# Minibinder substitutions against an Archaeoglobales serine/threonine protein kinase

A proline, set in a loop just past a helix and followed by a pair of phenylalanines, marks the binding site on this serine/threonine protein kinase from Archaeoglobales. A 94-residue minibinder faces the site with its β-strands and their connecting loops. All structures and binding effects described here are computed, and none is measured.

Target sequence: MPRELGESLELRKGRHSVVYLTEKYAIKQFHERFRYNFLKEVKFLTLLQPFFFTPKLYFVDFANLRIVMERLRGRRFDEAFIRKAVERALEACFIMDVMGVEKQEMNHPDKHIIVGDDVYLIDFERARFKDRPSNLTQFCMYLRRFGIEIEKTLLKDYKTSVNCENFSRILHSVVEKLK

Starting binder sequence: SIELTVSEEDGYHIIIIYDGEGAFFAYVWRDDEDVRSADFLLVRKRGDEWVVVAARYRGRTFSAAQRDSPEVKELERKLRSFKAFRDFLARLGL

Computed backbone of the complex, before any changes:
């Protein structure tokens, strides 16, 4: 349970929700008319809990449309563009592609990726199941912003067969170009 | 429409999330370990069939193409050893 609101709280207002930040918790409160968005966030955040890139989920209040999760501390991805962060972001994209989950907007991820002690993704309320998710290829398009362009054949092979071998080829290509 | 099952059996934590339509995700981990060590099974309905589309067993990830592997079959047997998972499957007519 979040502490009482008697201390200084940070707020992050979004389209469908408000996030209250305490020392240890991020409390995402959805507006009543956006119950569908709340349910999507719960579904995909819960489904992805076994992976390194999600905030730990502590409590879901279905009655009040409230999610209590780990407060993540870190910098925007574009402000902490380092090799380790890029590798982990690629891994997160690959995992989501394997799981058949499309997060959306991975070609514009700066506000949705937090680089701290690891790489974390937030805001799963627009995520959906999809037979051929495009998380990795969208993220590769974003990487062009930093002068990193991946061979079209590698991207095509990956889209044809999402597996460790094809992912590793893309990962290796990105890492070579980060130098 | 979202159904969440949380159970503890035989020294394991078990979570099953079902979207009320055609996908469920079951994961299990030892009560002395972190959830990030969990084995899991993601199952989606394709036509009249429930098909494993992703799994993790003992730290190895398996895709839909590998759903008939001995490891995924062993994971399925492990999950079926838990009453919570059997009860859930029964509710789906499985």
């Amino acid at each position: 349970m979040p502490r009482e609101l008697g201390e200084s709280l940070e707020l992050r207002k979004g389209r469908h929700s408000v996030v209250y930040l305490t020392e240890k918790y991020a409390i995402k409160q959805f507006h009543e008319r956006f119950r569908y968005n709340f349910l999507k966030e719960v579904k995909f955040l819960t489904l992805l809990q076994p992976f390194f890139f999600t905030p730990k989920l502590y409590f879901v209040d279905f009655a009040n449309l409230r999610i209590v999760m780990e407060r993540l501390r870190g910098r925007r991805f574009d402000e902490a563009f380092i090799r380790k962060a890029v590798e982990r972001a690629l891994e997160a994209c690959f995992i989501m592609d394997v799981m058949g989950v499309e997060k959306q907007e991975m070609n514009h991820p700066d506000k949705h990726i937090i680089v701290g002690d690891d790489v974390y993704l937030i805001d799963f309320e627009r995520a959906r199941f999809k037979d051929r998710p495009s998380n990795l290829t969208q993220f590769c398009m974003y990487l062009r912003r930093f002068g990193i362009e991946i061979e079209k054949t590698l991207l095509k092979d990956y889209k044809t067969s999402v597996n460790c071998e094809n992912f590793s080829r893309i990962l290796h290509s990105v890492v070579e170009k980060l130098k | 429409s979202i159904e969440l099952t949380v159970s503890e059996e035989d020294g394991y934590h078990i979570i099953i999330i079902y979207d009320g339509e055609g996908a469920f995700f079951a994961y299990v981990w030892r009560d002395d370990e972190d959830v990030r060590s969990a084995d899991f099974l993601l199952v989606r309905k394709r036509g009249d069939e429930w098909v494993v589309v992703a799994a993790r067993y003992r730290g190895r990830t398996f895709s839909a193409a590998q759903r008939d592997s001995p490891e995924v079959k062993e994971l399925e047997r492990k999950l079926r050893s838990f009453k919570a998972f059997r009860d859930f499957l029964a509710r789906l007519g499985l």

Each trial alters the working design, the best variant so far, and is compared with it. The starting binder fills that role first.

## Trial 1: F40Q and R56Q

Binder Phe40, on strand 4, rests against target Phe51 and Met99, while Arg56, on strand 5, hydrogen-bonds to the backbone of target Pro50. Changing both to glutamine brings a large predicted loss, and no reliable pose emerges. A polar amide probably suits the nonpolar surface under position 40 poorly, though either substitution could be responsible.

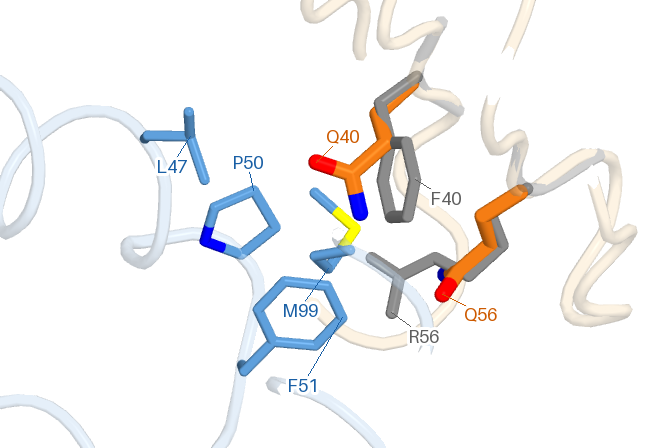
F40Q and R56Q laid onto the earlier pose near target Leu47, Pro50, Phe51 and Met99, with old side chains gray, new ones orange and target residues blue. The close-ups each come from a single predicted structure, whose polar contacts are dashed; the text counts only contacts that most of the models share.

## Trial 2: R44E

On strand 4, binder Arg44 forms a salt bridge with target Asp131. The glutamate variant is predicted to bind much more weakly and cannot be placed with confidence. Reversing the charge likely turns attraction to the aspartate into repulsion.

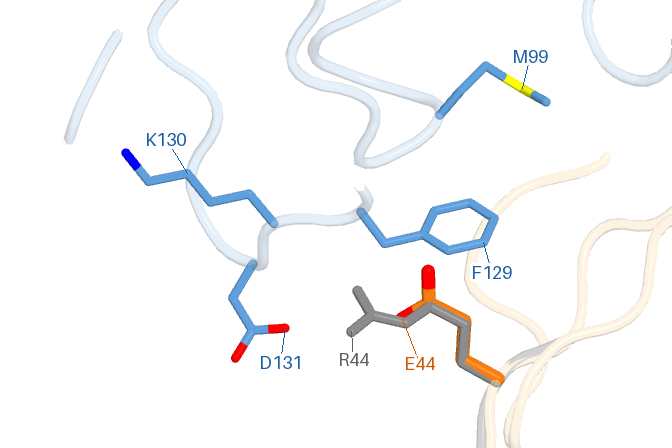
R44E laid onto the earlier pose beside target Phe129, Lys130 and Asp131.

## Trial 3: I17L

Binder Ile17, on strand 2, lies against Lys43 and Thr46 of a target helix. Leucine gives a large predicted gain, and I17L enters the working design.

Leu17 has the same partners, but its neighbors shift. Binder Ile2 reaches target Phe62, binder Leu42 reaches target Leu47, and binder Phe25 trades target Pro50 and Met99 for Thr46. Moving the side-chain branch away from the backbone may let the sheet settle better against the helix.

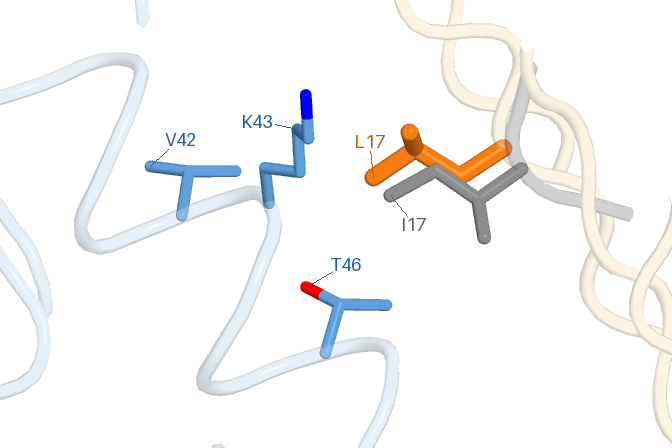
I17L with target Val42, Lys43 and Thr46.

## Trial 4: F25L

Binder Phe25, on strand 3, now covers target Thr46 and Leu47. With leucine here, predicted binding is much weaker. Leu25 still touches Leu47 but loses Thr46, suggesting that the ring's breadth is needed to span this part of the helix.

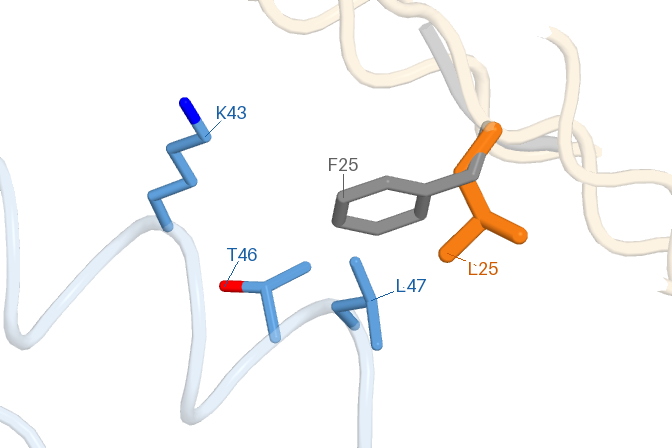
F25L with target Lys43, Thr46 and Leu47.

## Trial 5: R36F and R44M

Arg36, in a binder loop, leans on target Phe51, and binder Arg44 touches target Phe129 while pairing with Asp131. Making both hydrophobic causes a large predicted loss, with no dependable pose. Methionine cannot form the salt bridge, which may contribute, but its effect cannot be separated from that of R36F.

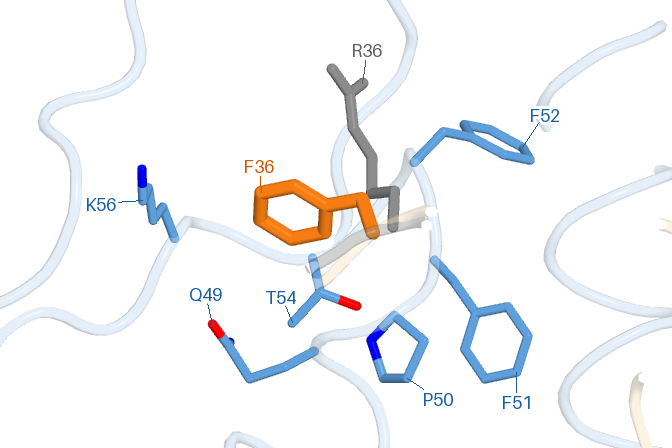
R36F with target Gln49, Pro50, Phe51, Phe52, Thr54 and Lys56.

## Trial 6: L42Q

Binder Leu42, on strand 4, sits among target Leu47, Met99 and Phe129. The glutamine variant is predicted to bind far more weakly, and its placement is uncertain. The likely cost is burying an amide among side chains that offer it no good hydrogen bonds.

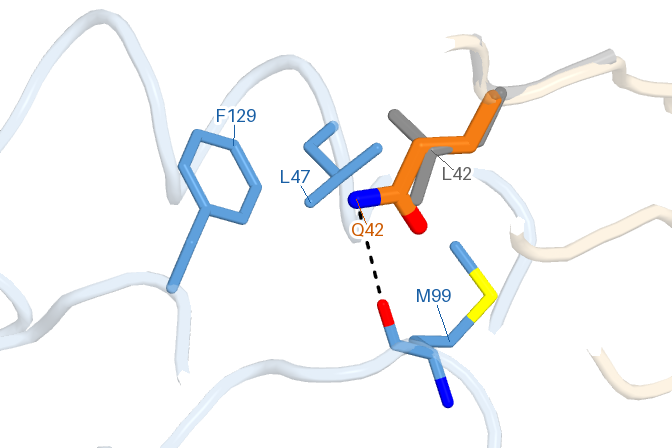
L42Q with target Leu47, Met99 and Phe129.

## Trial 7: L42W and R46H

Tryptophan replaces binder Leu42 in that same hydrophobic cluster, and histidine replaces Arg46, a strand 4 salt-bridge partner of target Asp131. The result is a large predicted loss.

Trp42 keeps the leucine's partners, but His46 makes no lasting contact. Binder Ile2, Phe25 and Arg44 also lose their packing against target Phe62, Thr46 and Phe129, respectively. The bulky indole may displace the sheet, although the missing salt bridge could also matter.

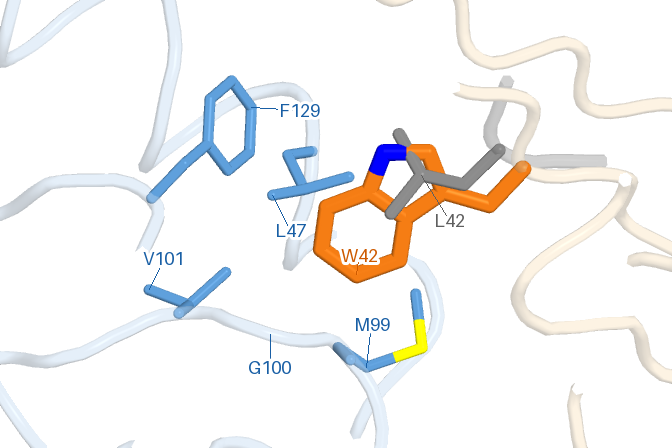
L42W with target Leu47, Met99, Gly100, Val101 and Phe129.

## Trial 8: R56K

Binder Arg56 donates a hydrogen bond to the backbone of target Pro50. With lysine, the binder is predicted to bind more tightly, so R56K is carried forward.

The lysine keeps that bond and also lies against target Phe51. Binder Arg36 gains a hydrogen bond to target Thr54, binder Ala38 meets target Pro50, and binder Phe40 exchanges target Phe51 for Leu47, while binder Leu42 loses target Met99. A slimmer cation plausibly fits closer to the proline loop.

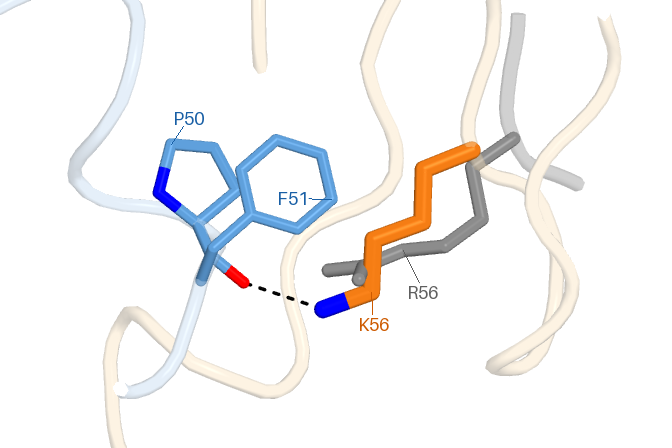
R56K with target Pro50 and Phe51.

## Trial 9: L4R and R44H

Binder Leu4, on strand 1, touches target Phe62, and binder Arg44 engages target Phe129 and Asp131. Together the substitutions produce a large predicted loss and leave the pose unresolved. Arg4 puts charge at a hydrophobic contact, and His44 is short and mostly neutral, so either could explain it.

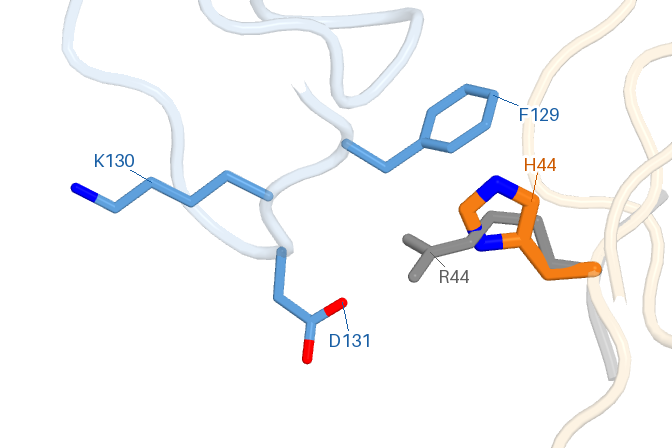
R44H laid onto the earlier pose beside target Phe129, Lys130 and Asp131.

## Trial 10: D34G

Asp34, in a binder loop, forms a salt bridge with the target's Lys56. Glycine weakens predicted binding sharply, and no convincing complex forms. It removes the charge pair and may also loosen the loop that carries binder Arg36.

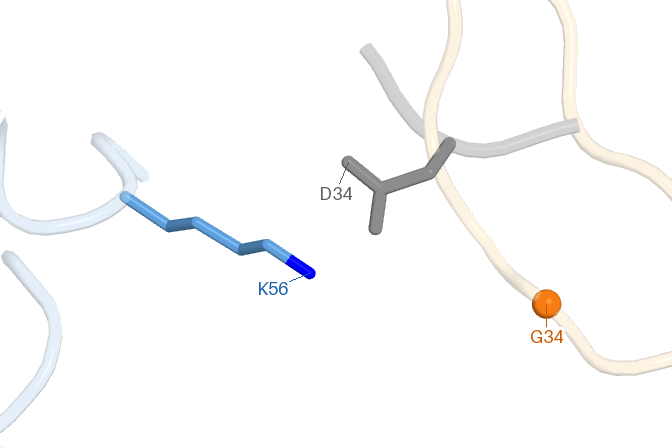
D34G laid onto the earlier pose beside target Lys56.

## Trial 11: F25V and S63M

Binder Phe25 spans target Thr46 and Leu47, whereas Ser63, in a binder loop, only grazes target Val98. This variant is predicted to bind much more weakly and has no trustworthy pose. Shrinking position 25 is a plausible cause, given F25L, but S63M is not tested alone.

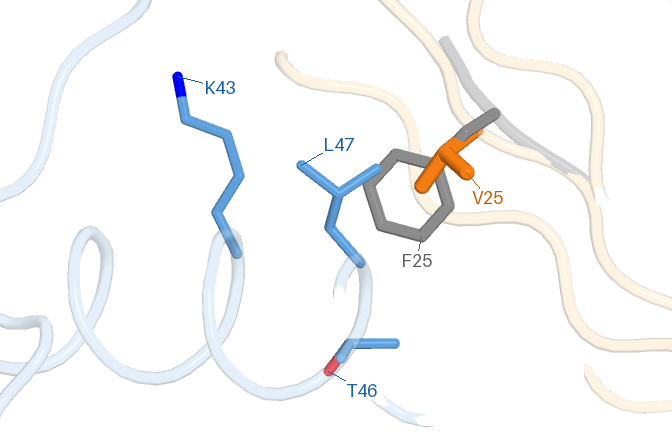
F25V laid onto the earlier pose beside target Lys43, Thr46 and Leu47.

## Trial 12: A38G and R46L

Ala38, in a binder loop, rests on target Pro50, and binder Arg46 pairs with target Asp131. A large predicted loss follows, without a well-defined pose. Glycine removes a packing methyl group and adds flexibility, while leucine removes a charge. Their shares of the loss are unknown.

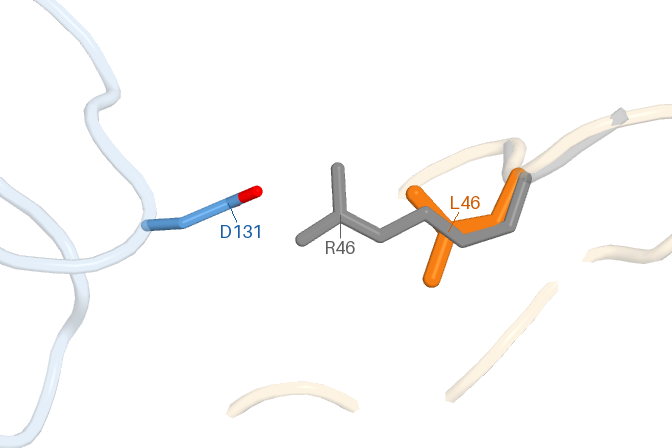
R46L laid onto the earlier pose beside target Asp131.

## Trial 13: F40L and T61L

Binder Phe40 now contacts target Leu47, Pro50 and Met99, while Thr61, on strand 6, just brushes target Phe51 and Val98. Leucine at both positions yields a predicted gain, and both join the working design.

Leu40 keeps the ring's partners and adds target Phe51. Leu61 nestles against target Phe51, Ile95 and Val98, and binder Leu42 regains target Met99. Fuller hydrophobic packing around Phe51 is the likely benefit, with the credit belonging to the pair.

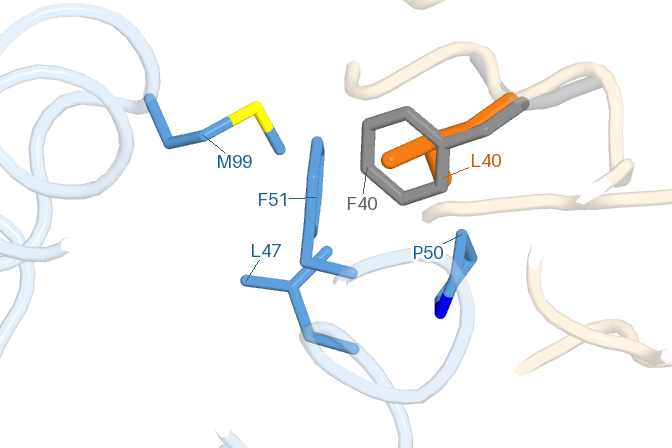
F40L with target Leu47, Pro50, Phe51 and Met99.

## Trial 14: Y27I and D31E

Binder Tyr27, on strand 3, hydrogen-bonds to the backbone of target Thr46 and lies against Thr46 and Pro50. Asp31, in a binder loop, has no persistent target contact. Predicted binding is about the same after both substitutions, and neither is kept.

Ile27 loses the hydrogen bond but adds packing against target Leu47, which may compensate. Glu31 remains unengaged, and binder Leu42 loses target Met99.

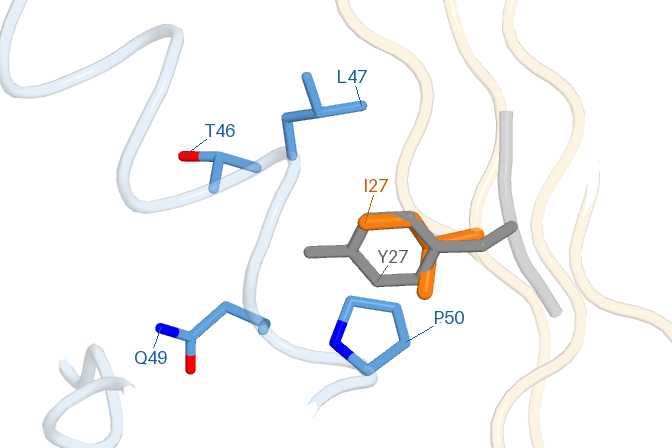
Y27I with target Thr46, Leu47, Gln49 and Pro50.

## Trial 15: Y27Q

Binder Tyr27, beside target Thr46 and Pro50, becomes glutamine. There is no clear predicted gain or loss, so tyrosine stays. Gln27 hydrogen-bonds to the backbone of target Thr46 and Leu47 and still touches Pro50. Polar bonding and nonpolar packing appear to serve about equally well here.

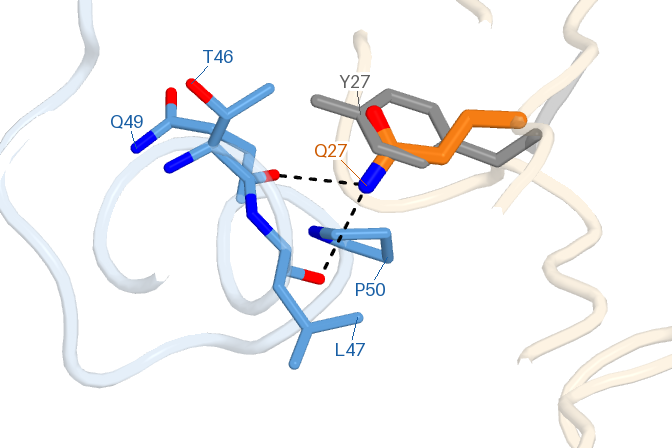
Y27Q with target Thr46, Leu47, Gln49 and Pro50.

## Trial 16: L42Y and R46S

Binder Leu42 contacts target Leu47, Met99 and Phe129, and binder Arg46 pairs with target Asp131. The variant is predicted to bind about as tightly as the working design, which is retained.

Tyr42 keeps the leucine's partners, and binder Tyr27 gains target Gln49. Ser46 has no stable contact, binder Arg44 loses its salt bridge to Asp131, and binder Ala23 leaves target Phe129. Pairing with Asp131 thus seems dispensable in this setting. Tyrosine may compensate, but the contacts do not show how.

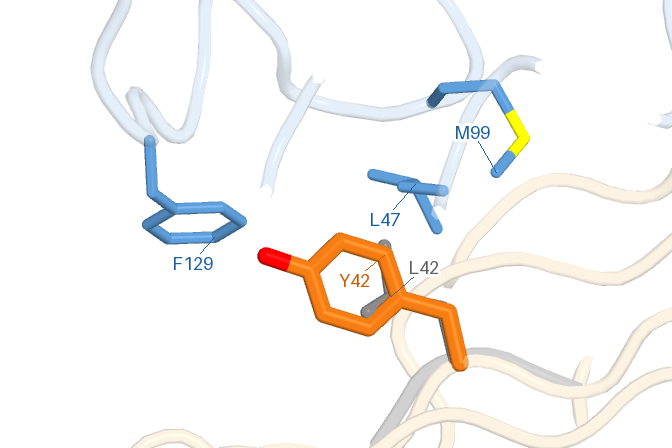
L42Y with target Leu47, Met99 and Phe129.

## Trial 17: E21Q

Glu21, in a binder loop, forms a salt bridge with target Lys43. Glutamine leaves predicted binding essentially unchanged and is not adopted. Gln21 hardly reaches the lysine, perhaps at little cost because binder Asp19 also pairs with it in the working design.

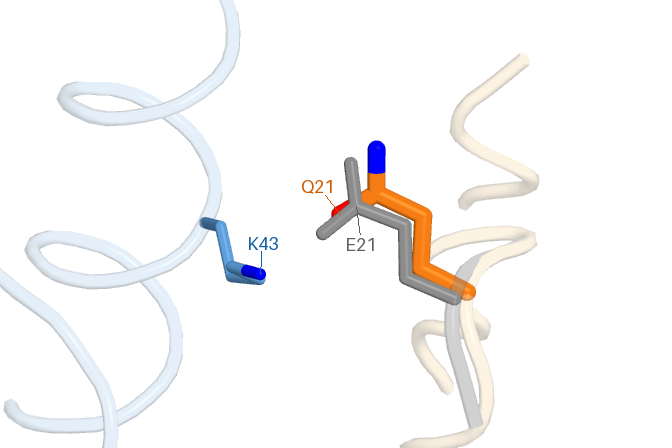
E21Q with target Lys43.

## Trial 18: I15V

Binder Ile15, on strand 2, makes only glancing contact with target Thr46. Valine makes little predicted difference, so isoleucine remains. Val15 touches Thr46 just as lightly, and binder Tyr27 picks up target Gln49. The missing methyl group probably contributes little to the interface.

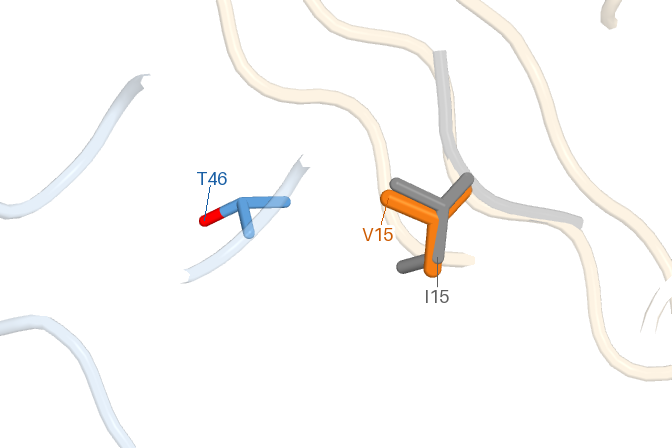
I15V with target Thr46.

## The final design and what the target favors

The best design overall comes from trial 13 and carries I17L, F40L, R56K and T61L. It is predicted to bind much more tightly than the starting binder, with a confidently modelled interface.

Final binder sequence: SIELTVSEEDGYHIIILYDGEGAFFAYVWRDDEDVRSADLLLVRKRGDEWVVVAAKYRGRLFSAAQRDSPEVKELERKLRSFKAFRDFLARLGL

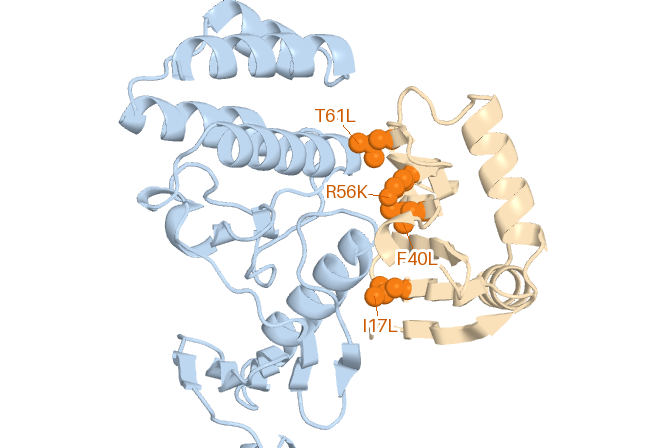
The final complex, with the target pale blue, the binder pale orange and side chains that differ from the start as orange spheres.

The predictions favor a hydrophobic sheet face with closely fitted side chains. Binder Leu17 and an aromatic Phe25 cover the target helix from Lys43 to Leu47. Leucines at binder positions 40 and 61 together flank target Phe51, and binder Leu42 fills the space among target Leu47, Met99 and Phe129.

Around that core, they favor lysine at binder position 56 for the target's Pro50 backbone, and a binder loop that presents Asp34 to target Lys56 and Arg36 to the nearby backbone. Arginines at binder positions 44 and 46 are the safer choice opposite target Asp131, although R46S is tolerated alongside L42Y. Binder positions 15, 21, 27 and 31 accept the alternatives tried.

The predictions argue against a smaller side chain at binder position 25, glutamine at 42, negative charge at 44 and glycine at 34. Glutamine at 40, tryptophan at 42, arginine at 4 and glycine at 38 also warrant caution, though each appears only with another substitution.